User: How can an antibody grip a surface where greasy side chains lie among charges of both signs? This site, on an OB-fold nucleic acid binding domain-containing protein from Paraburkholderia, combines a helix, neighboring strands and an N-terminal tail.

The target is: MIVLSSDEVVLRLEHIAREEGRHTFISGRLRVDAEYVGDMGQVYFRVNGVGALRNAVIRAIDEARLNQTMMV

The starting Fv is: VH: EVQLVESGGGLVQPGGSLRLSCAASGFTFDSYRANWVRQAPGKGLEWVANINAYNGKKYYVDSVRGRFTISRDNAKNSLYLQMNSLRAEDTAVYYCARREIIDLYDGFYEKFYWGQGTLVTVSS VL: DIQMTQSPSTLSASVGDRVTITCRASQSVFFDLAWYQQKPRKAPKLLIYKANQLQSGVPSRFSGSGSGTEFTLTISSLQPDDFATYYCQQYFSNPWTFGGGTKVEIK

Backbone model:
């Protein structure tokens, strides 16, 4: 299994959204929606329904990973 | 479990038409691209067409553009390939195929699905 | 479209040999490369995805390596069941593209 950093997960999510038009990542309480808007050539993110920039998405994944590790 | 089953192949004369179907069970065609891939006798694998699940955009290999039409019916969980103006070089086994992405905290896991194929023979 | 160049096209080998098949992409496909085994009149069988991830139920003598533009499939000790044709496939970018295939034959 290739283990990705939170940055790399976001890069993959962006790529999937560009190729498929959109992708939704759901893990535990975290929901990240990525949507490609062809007119603007950009991928837009929402974290739990709220618009977010790339760095905020990375931080949300980092937090989800910490919470998963602490739930033993 | 998850299955893809192609049907609609057969023998047809050049210039004729056929409609291929791919029925899915265990998942729906509403999340990831669905693909047609063909293999001529003794030859390699060639991607033919796909349809985007989100926006419905259709893509074709150049050799079939204008002659083949891909479509899907989400209610019937089926993918179709309408093949018109068939040529001898379209003779092949046609597969439907799909990739599914499974999200994990530390990456992405993927599953691939292929049908068993349906033979199309274009011959006088 | 991303072109996949596979080599060799035909490979003669004996049971027990180490076999290496190469696949090159015309531009980076990251890790999004799959390897398939195909026997006559059968659908392709997935062996490897994400360049080096072994599909469930595939014998451990199969392994994959590489990233970006250069990839290899290795069979550490060829078995009678391994005489087949092998294909690489990129799935990084639409559309999917396949290598031309490598037929592994009995020497």

Expert: It has to cover the nonpolar patches while finding partners for the polar groups it buries. All structures and outcomes here are computed, with no measurement to confirm them. H: and L: mark the antibody's heavy and light chains, target residues have no prefix, and numbering is sequential along each chain.

User: What happens with H:Arg33Ala, H:Asp103Gln and H:Asp106Gly?

Expert: This trial is predicted to be very harmful. H:Arg33 in CDR-H1 starts out hydrogen bonding to Glu19 and Glu20, while in CDR-H3, H:Asp103 bonds to His23 and H:Asp106 to the Leu4 backbone. The variant has no reliable pose, so contacts cannot explain the loss. The starting design stays.

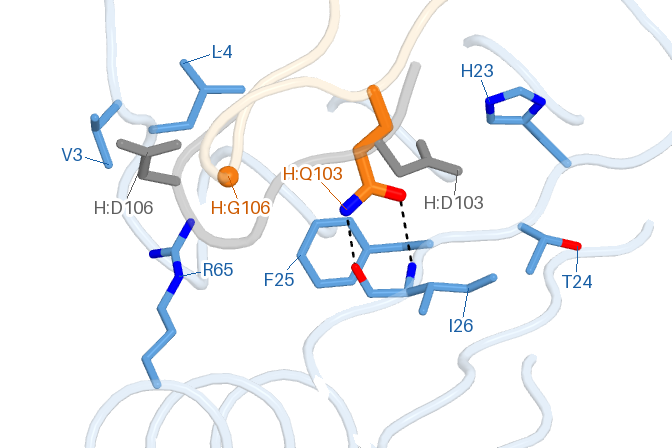
H:Asp103Gln and H:Asp106Gly are shown with old side chains gray, new ones orange, and target residues, including Leu4, His23 and Phe25, blue. In every panel, a dashed line is a polar contact in that particular model; the text counts only contacts that most of the models share.

User: And H:Asp103Gln and H:Asp106Gly with L:Phe30Ile?

Expert: That combination is predicted to be helpful and becomes the best design so far. H:Gln103 gives up His23 but stays against Phe25 and hydrogen bonds to the Ile26 backbone, probably because its longer amide can reach the strand. H:Gly106 keeps the backbone bond to Leu4, and position L:30 makes no steady contact either way. Shedding two acids may suit this partly greasy patch, though no swap is isolated.

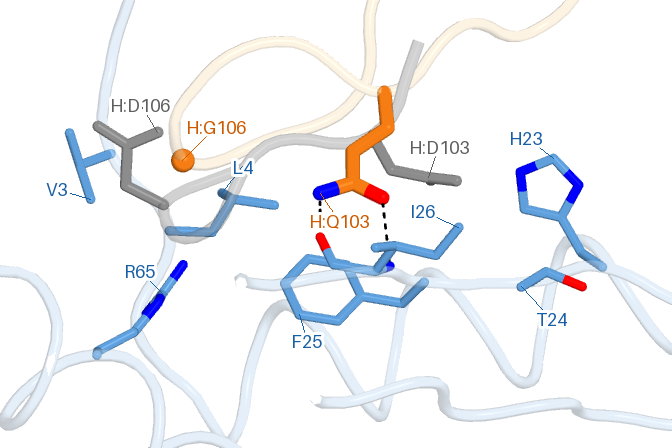
H:Asp103Gln and H:Asp106Gly appear beside Leu4, Phe25 and Ile26.

User: What about H:Arg33Ala, H:Lys57Arg and H:Gly107Gln?

Expert: Together they are predicted to be helpful, and all carry forward. Where glycine only grazes Leu4, H:Gln107 lies against it and hydrogen bonds to the backbones of Ile2 and Leu4, plausibly securing the tail even as H:Gly106 lets go. H:Arg57 in CDR-H2 gains contact with Tyr36. H:Ala33 loses the bond to Glu19 but keeps its backbone bond to Glu20, and H:Arg99 now pairs with Glu19. This design contains every swap from the first trial, so their effect seems to depend on context.

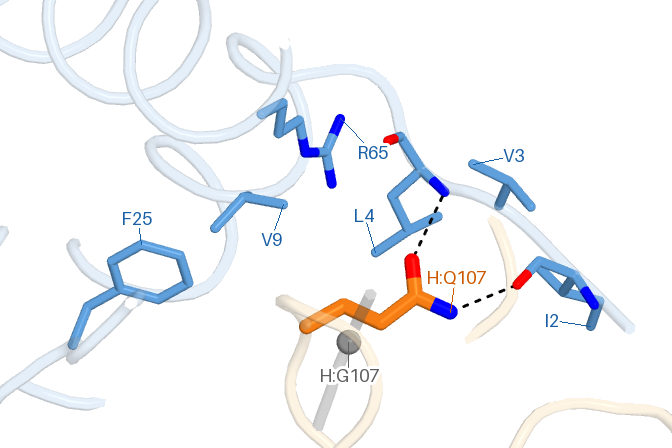
H:Gly107Gln is drawn with Ile2, Val3 and Leu4.

User: How do H:Tyr59Asp and H:Glu110Asn fare?

Expert: They are predicted to be strongly harmful. H:Glu110 in CDR-H3 forms a salt bridge with Arg12 on the helix, which neutral asparagine cannot replace. Position H:59 loses its faint contact with Arg18 and Tyr36, and the bridge from H:Arg99 to Glu20 also goes. Lost charge pairing is a likely cause.

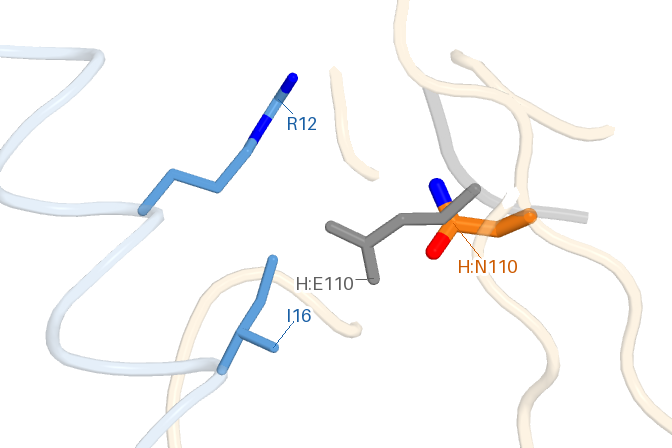
H:Glu110Asn is shown with Arg12 and Ile16.

User: What comes of H:Tyr32Leu with L:Phe92Trp?

Expert: The prediction is that they are very harmful. H:Tyr32 only brushes Glu20, but L:Phe92 in CDR-L3 rests against Leu11 and His15 and makes backbone hydrogen bonds to the helix. Tryptophan may fit poorly there, although the variant gives no dependable pose to check.

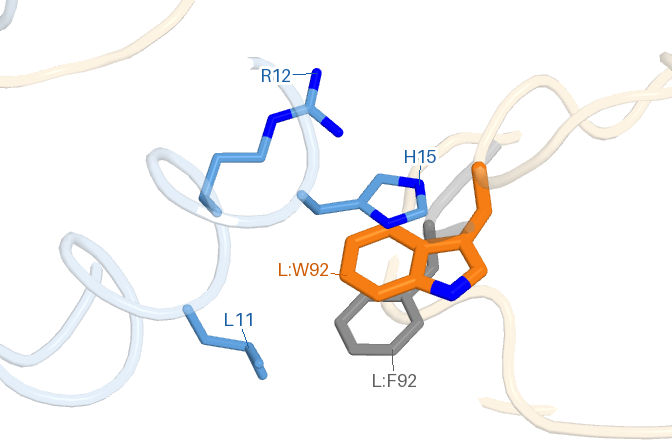
L:Phe92Trp appears with Leu11, Arg12 and His15.

User: Suppose the swaps are L:Phe31Leu and L:Ser93Lys?

Expert: The pair is predicted to be helpful and joins the best design so far. L:Leu31 in CDR-L1 covers Ile2 and Leu4 as phenylalanine does, so these aliphatic residues apparently need no ring. L:Lys93 settles against His15, which serine hardly reaches, and L:Ile30 gains contact with Glu8. A closer fit along the helix may explain the gain.

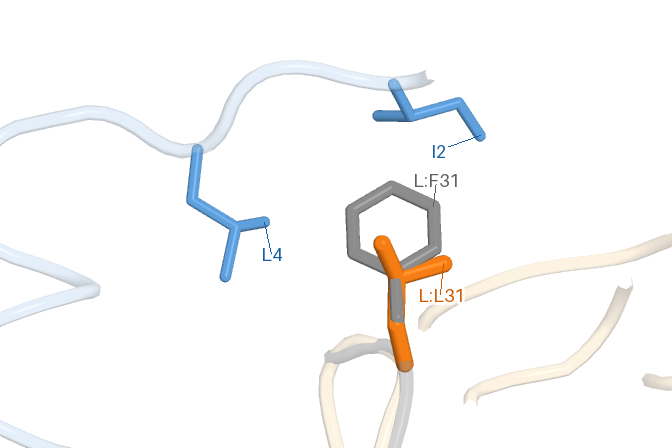
L:Phe31Leu is drawn beside Ile2 and Leu4.

User: What do H:Tyr54Leu, H:Phe108Tyr and H:Tyr109Trp do?

Expert: They are predicted to be severely harmful. H:Phe108 nestles between helix and strand, among Val9, Arg12, Leu13, Ile16, His23 and Phe25. Tyrosine adds a hydrogen bond to His23 but loses Val9 and Leu13, suggesting that its hydroxyl suits this greasy pocket poorly. H:Leu54 also forfeits a hydrogen bond to Glu35, and H:Trp109 loses a marginal touch on Met1.

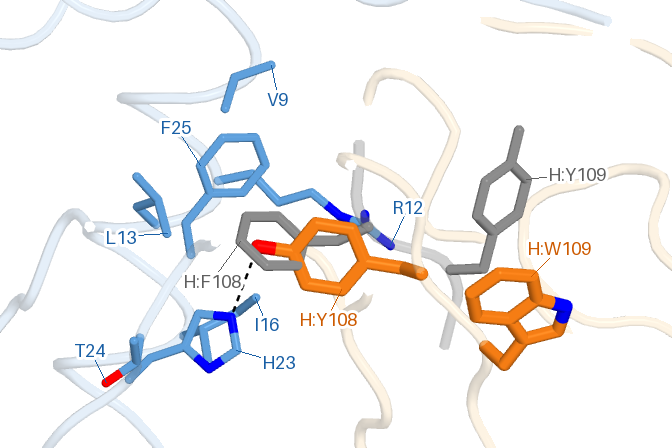
H:Phe108Tyr and H:Tyr109Trp are shown with Val9, Leu13, Ile16 and His23.

User: And H:Arg99Ile, H:Gln103Pro and L:Phe92Ile?

Expert: This set is predicted to be very harmful. No trustworthy pose emerges, leaving only chemical inference. Isoleucine cannot reproduce the salt bridges from H:Arg99 to Glu19 and Glu20, proline lacks the amide that reaches Ile26, and L:Ile92 offers no ring to Leu11 and His15.

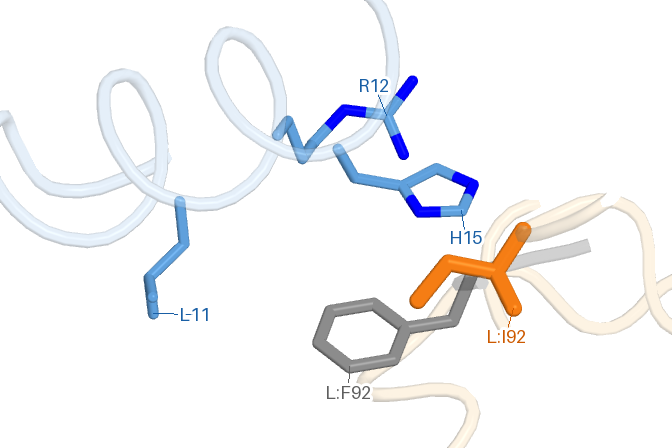
L:Phe92Ile is drawn with Leu11, Arg12 and His15.

User: How about H:Gly106Leu with L:Asp32Lys?

Expert: A strongly harmful effect is predicted. L:Asp32 forms a salt bridge with Arg12, and lysine puts a positive charge beside that arginine instead. H:Leu106 gains contacts with Val3, Val9 and Phe25, but the pose shifts and H:Gln107 loses its bond to Leu4. Repulsion may outweigh the added packing, or the leucine may itself displace the loop.

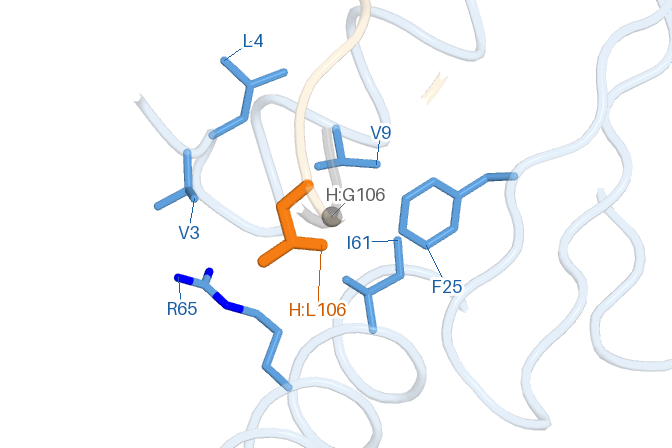
H:Gly106Leu appears among Val3, Val9, Phe25 and Arg65.

User: What follows from H:Phe108Arg, L:Asn52Ile and L:Gln53Met?

Expert: These are predicted to be very harmful. H:Arg108 loses the ring's pocket contacts and sits near the like charge of Arg12. The CDR-L2 positions have little or no contact before or after, so the likeliest cause is trading a buried nonpolar ring for a cation.

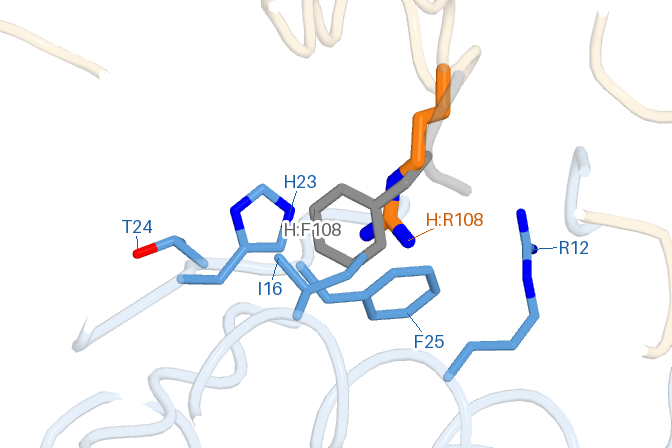
H:Phe108Arg is shown near Arg12, Ile16 and Phe25, with the old binder laid onto the new pose.

User: What about H:Tyr59Ile, L:Ile30Trp and L:Phe92Leu?

Expert: The trial is predicted to be severely harmful. L:Leu92 keeps His15 but loses Leu11 and the backbone hydrogen bond to Arg12. L:Trp30 reaches Leu11 as well as Glu8, while H:Ile59 makes no lasting contact. A looser hold by CDR-L3 is one possible explanation.

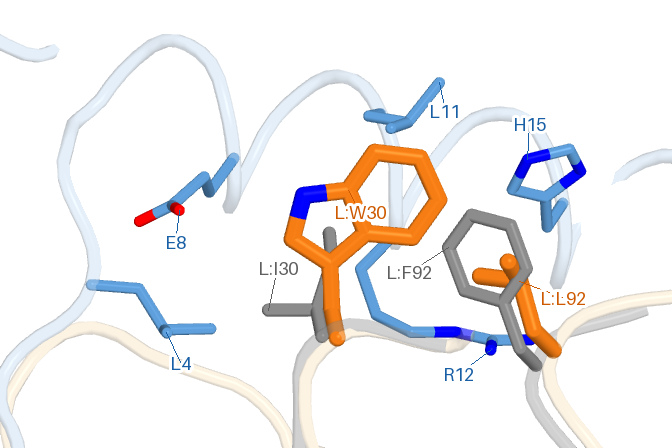
L:Phe92Leu and L:Ile30Trp are drawn with Glu8, Leu11, Arg12 and His15.

User: And H:Tyr32His, H:Arg57Leu and L:Asn52Thr?

Expert: They are predicted to be harmful. H:Leu57 retains Tyr36 but misses Gly38, perhaps for lack of reach. H:His32 makes fuller contact with Glu20, while H:Ile101 loses that residue, and L:Thr52 drops a faint contact with Ile2. These small changes point to no clear culprit.

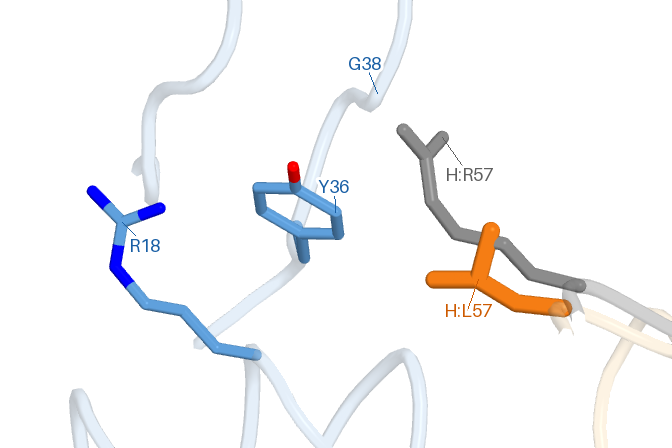
H:Arg57Leu appears with Arg18, Tyr36 and Gly38.

User: How do H:Tyr59Asn, H:Gly106Glu and L:Lys93Ser turn out?

Expert: In combination they are predicted to be harmful. Glycine offers Arg65 only a backbone bond, whereas H:Glu106 forms a salt bridge with it and bonds to Ser27. However, H:Gln107 loses its bond to Leu4, and position H:59 loses its light contacts. L:Ser93 still meets His15. The new polar contacts may come at the expense of the hold on the tail.

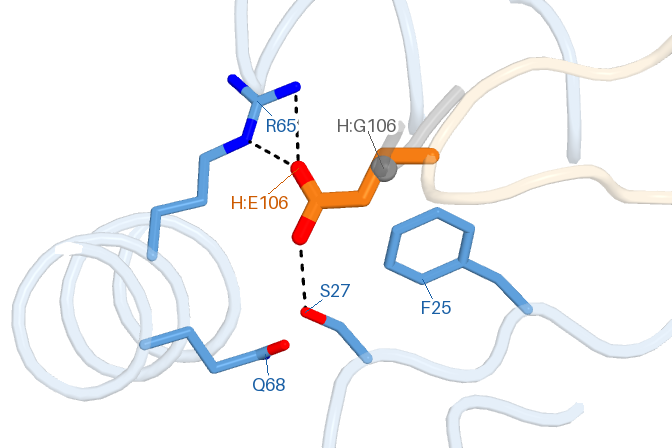
H:Gly106Glu is shown with Phe25, Ser27 and Arg65.

User: What happens with H:Gln103Glu, H:Gly106Asp and L:Phe92Leu?

Expert: They are predicted to be very harmful. H:Glu103 stays against Phe25 but loses the Ile26 backbone bond, plausibly because a carboxylate cannot donate a hydrogen bond as an amide can. H:Asp106 adds a bond to Ser27, while L:Leu92 again gives up Leu11 and the backbone bond to Arg12.

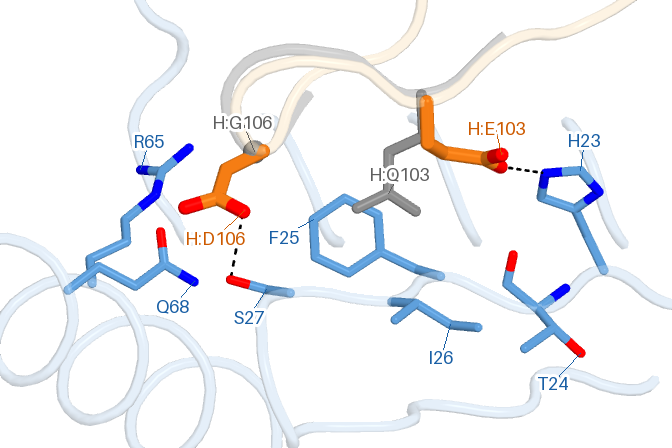
H:Gly106Asp and H:Gln103Glu appear beside Phe25, Ile26, Ser27 and Arg65.

User: And H:Gln107Asn with L:Phe92Leu?

Expert: This pair is predicted to be strongly harmful. Asparagine, a methylene shorter, loses the bonds to the Ile2 and Leu4 backbones and touches Met71 instead, suggesting that reach matters. L:Leu92 shows the same losses as before, so the blame cannot be divided.

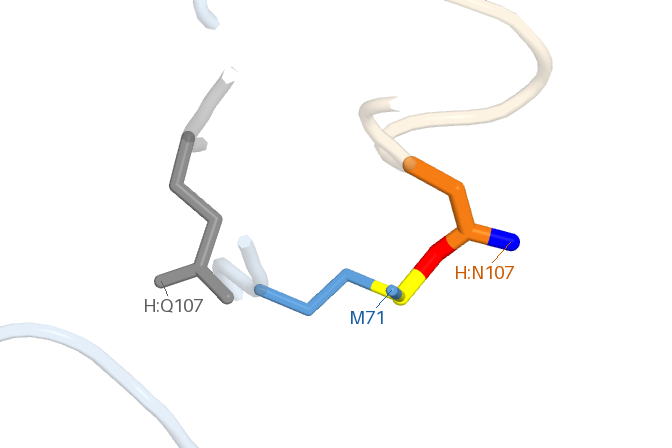
H:Gln107Asn is drawn with Met71, with the old binder laid onto the new pose.

User: What do H:Tyr59Arg, H:Ile101Ala and L:Tyr91Lys give?

Expert: The predicted effect is very harmful. H:Ile101 normally lies against Ile16, Glu20 and His23, and the L:Tyr91 backbone bonds to Arg12. Alanine might leave a gap, and the new cations might repel Arg12 and Arg18, but without a reliable pose this is conjecture.

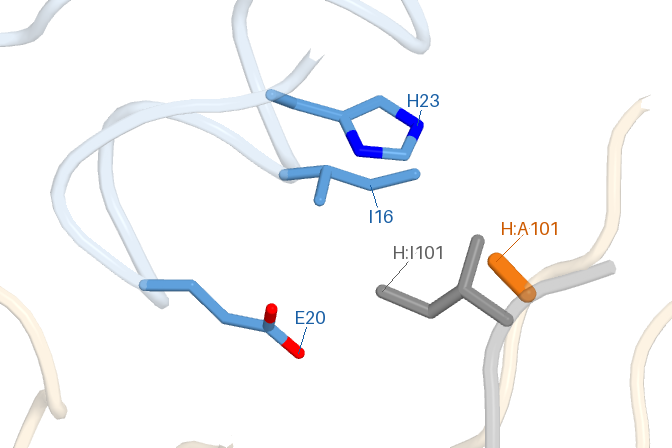
H:Ile101Ala is shown with Ile16, Glu20 and His23.

User: How about H:Arg57Asn and H:Glu110Tyr?

Expert: Together they are predicted to be severely harmful. H:Tyr110 keeps contact with Ile16 but cannot form the salt bridge to Arg12, and H:Asn57 leaves Gly38 and only skims Tyr36. As with asparagine at H:110, losing the acid seems costly, though neither replacement comes alone.

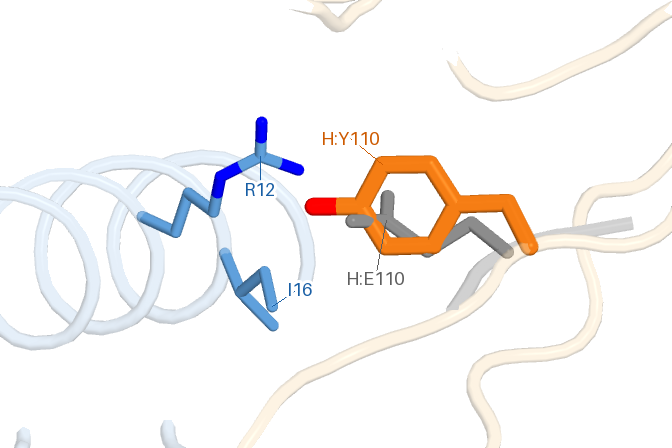
H:Glu110Tyr appears beside Arg12 and Ile16.

User: What comes of H:Tyr54Asp, L:Leu31Tyr and L:Tyr91Phe?

Expert: The set is predicted to be harmful. H:Asp54 gains a salt bridge with Arg22, but loses Gly21 and replaces a hydrogen bond to Glu35 with a close approach of like charges. Both light-chain positions keep their contacts, making H:Asp54 the likelier cause.

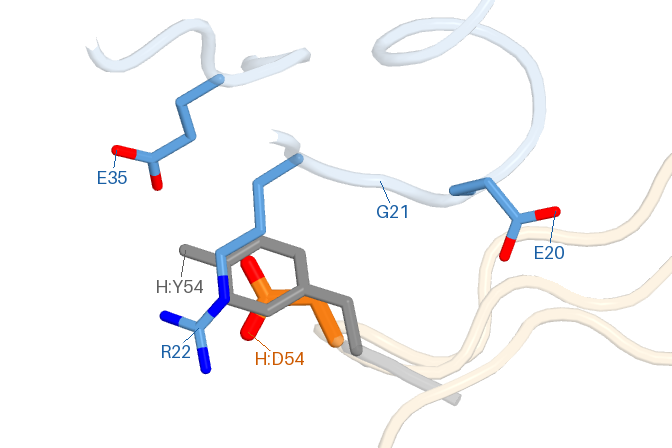
H:Tyr54Asp is drawn with Gly21, Arg22 and Glu35.

User: Which design comes out best overall?

Expert: It is the one from the sixth trial, predicted to bind far better than the start, with a confidently modelled interface. It carries H:Arg33Ala, H:Lys57Arg, H:Asp103Gln, H:Asp106Gly, H:Gly107Gln, L:Phe30Ile, L:Phe31Leu and L:Ser93Lys.

Its sequence is: VH: EVQLVESGGGLVQPGGSLRLSCAASGFTFDSYAANWVRQAPGKGLEWVANINAYNGRKYYVDSVRGRFTISRDNAKNSLYLQMNSLRAEDTAVYYCARREIIQLYGQFYEKFYWGQGTLVTVSS VL: DIQMTQSPSTLSASVGDRVTITCRASQSVILDLAWYQQKPRKAPKLLIYKANQLQSGVPSRFSGSGSGTEFTLTISSLQPDDFATYYCQQYFKNPWTFGGGTKVEIK

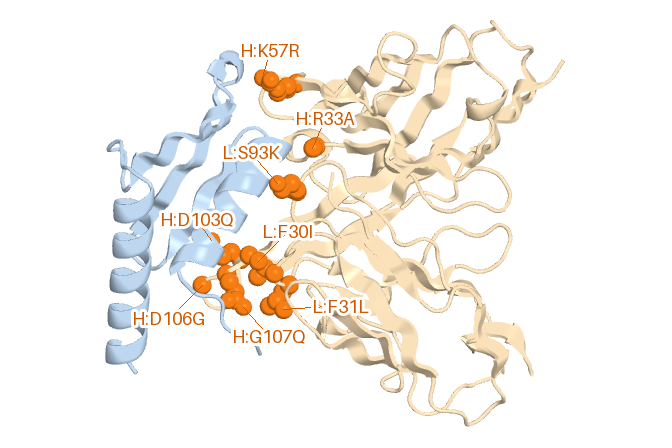
The whole final complex shows the target in pale blue and the binder in pale orange, with side chains that differ from the start as orange spheres.

User: So what does this target want from a binder?

Expert: Since the swaps come in groups, each preference is an inference. The predictions favor a nonpolar center, with H:Phe108 between helix and strand, H:Ile101 beside it, and L:Phe92 over Leu11 and His15. Around it they favor matched charges: H:Glu110 and L:Asp32 for Arg12, and H:Arg99 for Glu19 and Glu20. Exposed target backbone suits the long, neutral amides of H:Gln103 and H:Gln107, with glycine at H:106. At the rim, they favor H:Tyr54 by Glu35, L:Leu31 on the tail, and the long side chains of H:Arg57 and L:Lys93 against Tyr36 and His15.

They disfavor polar groups at H:108, new positive charge near Arg12, an acid beside Glu35, shortening H:Gln107, and replacing L:Phe92 or even the lightly engaged H:Tyr59. Extra contacts from a larger residue at H:106 bring no predicted gain when established hydrogen bonds or salt bridges are lost alongside them.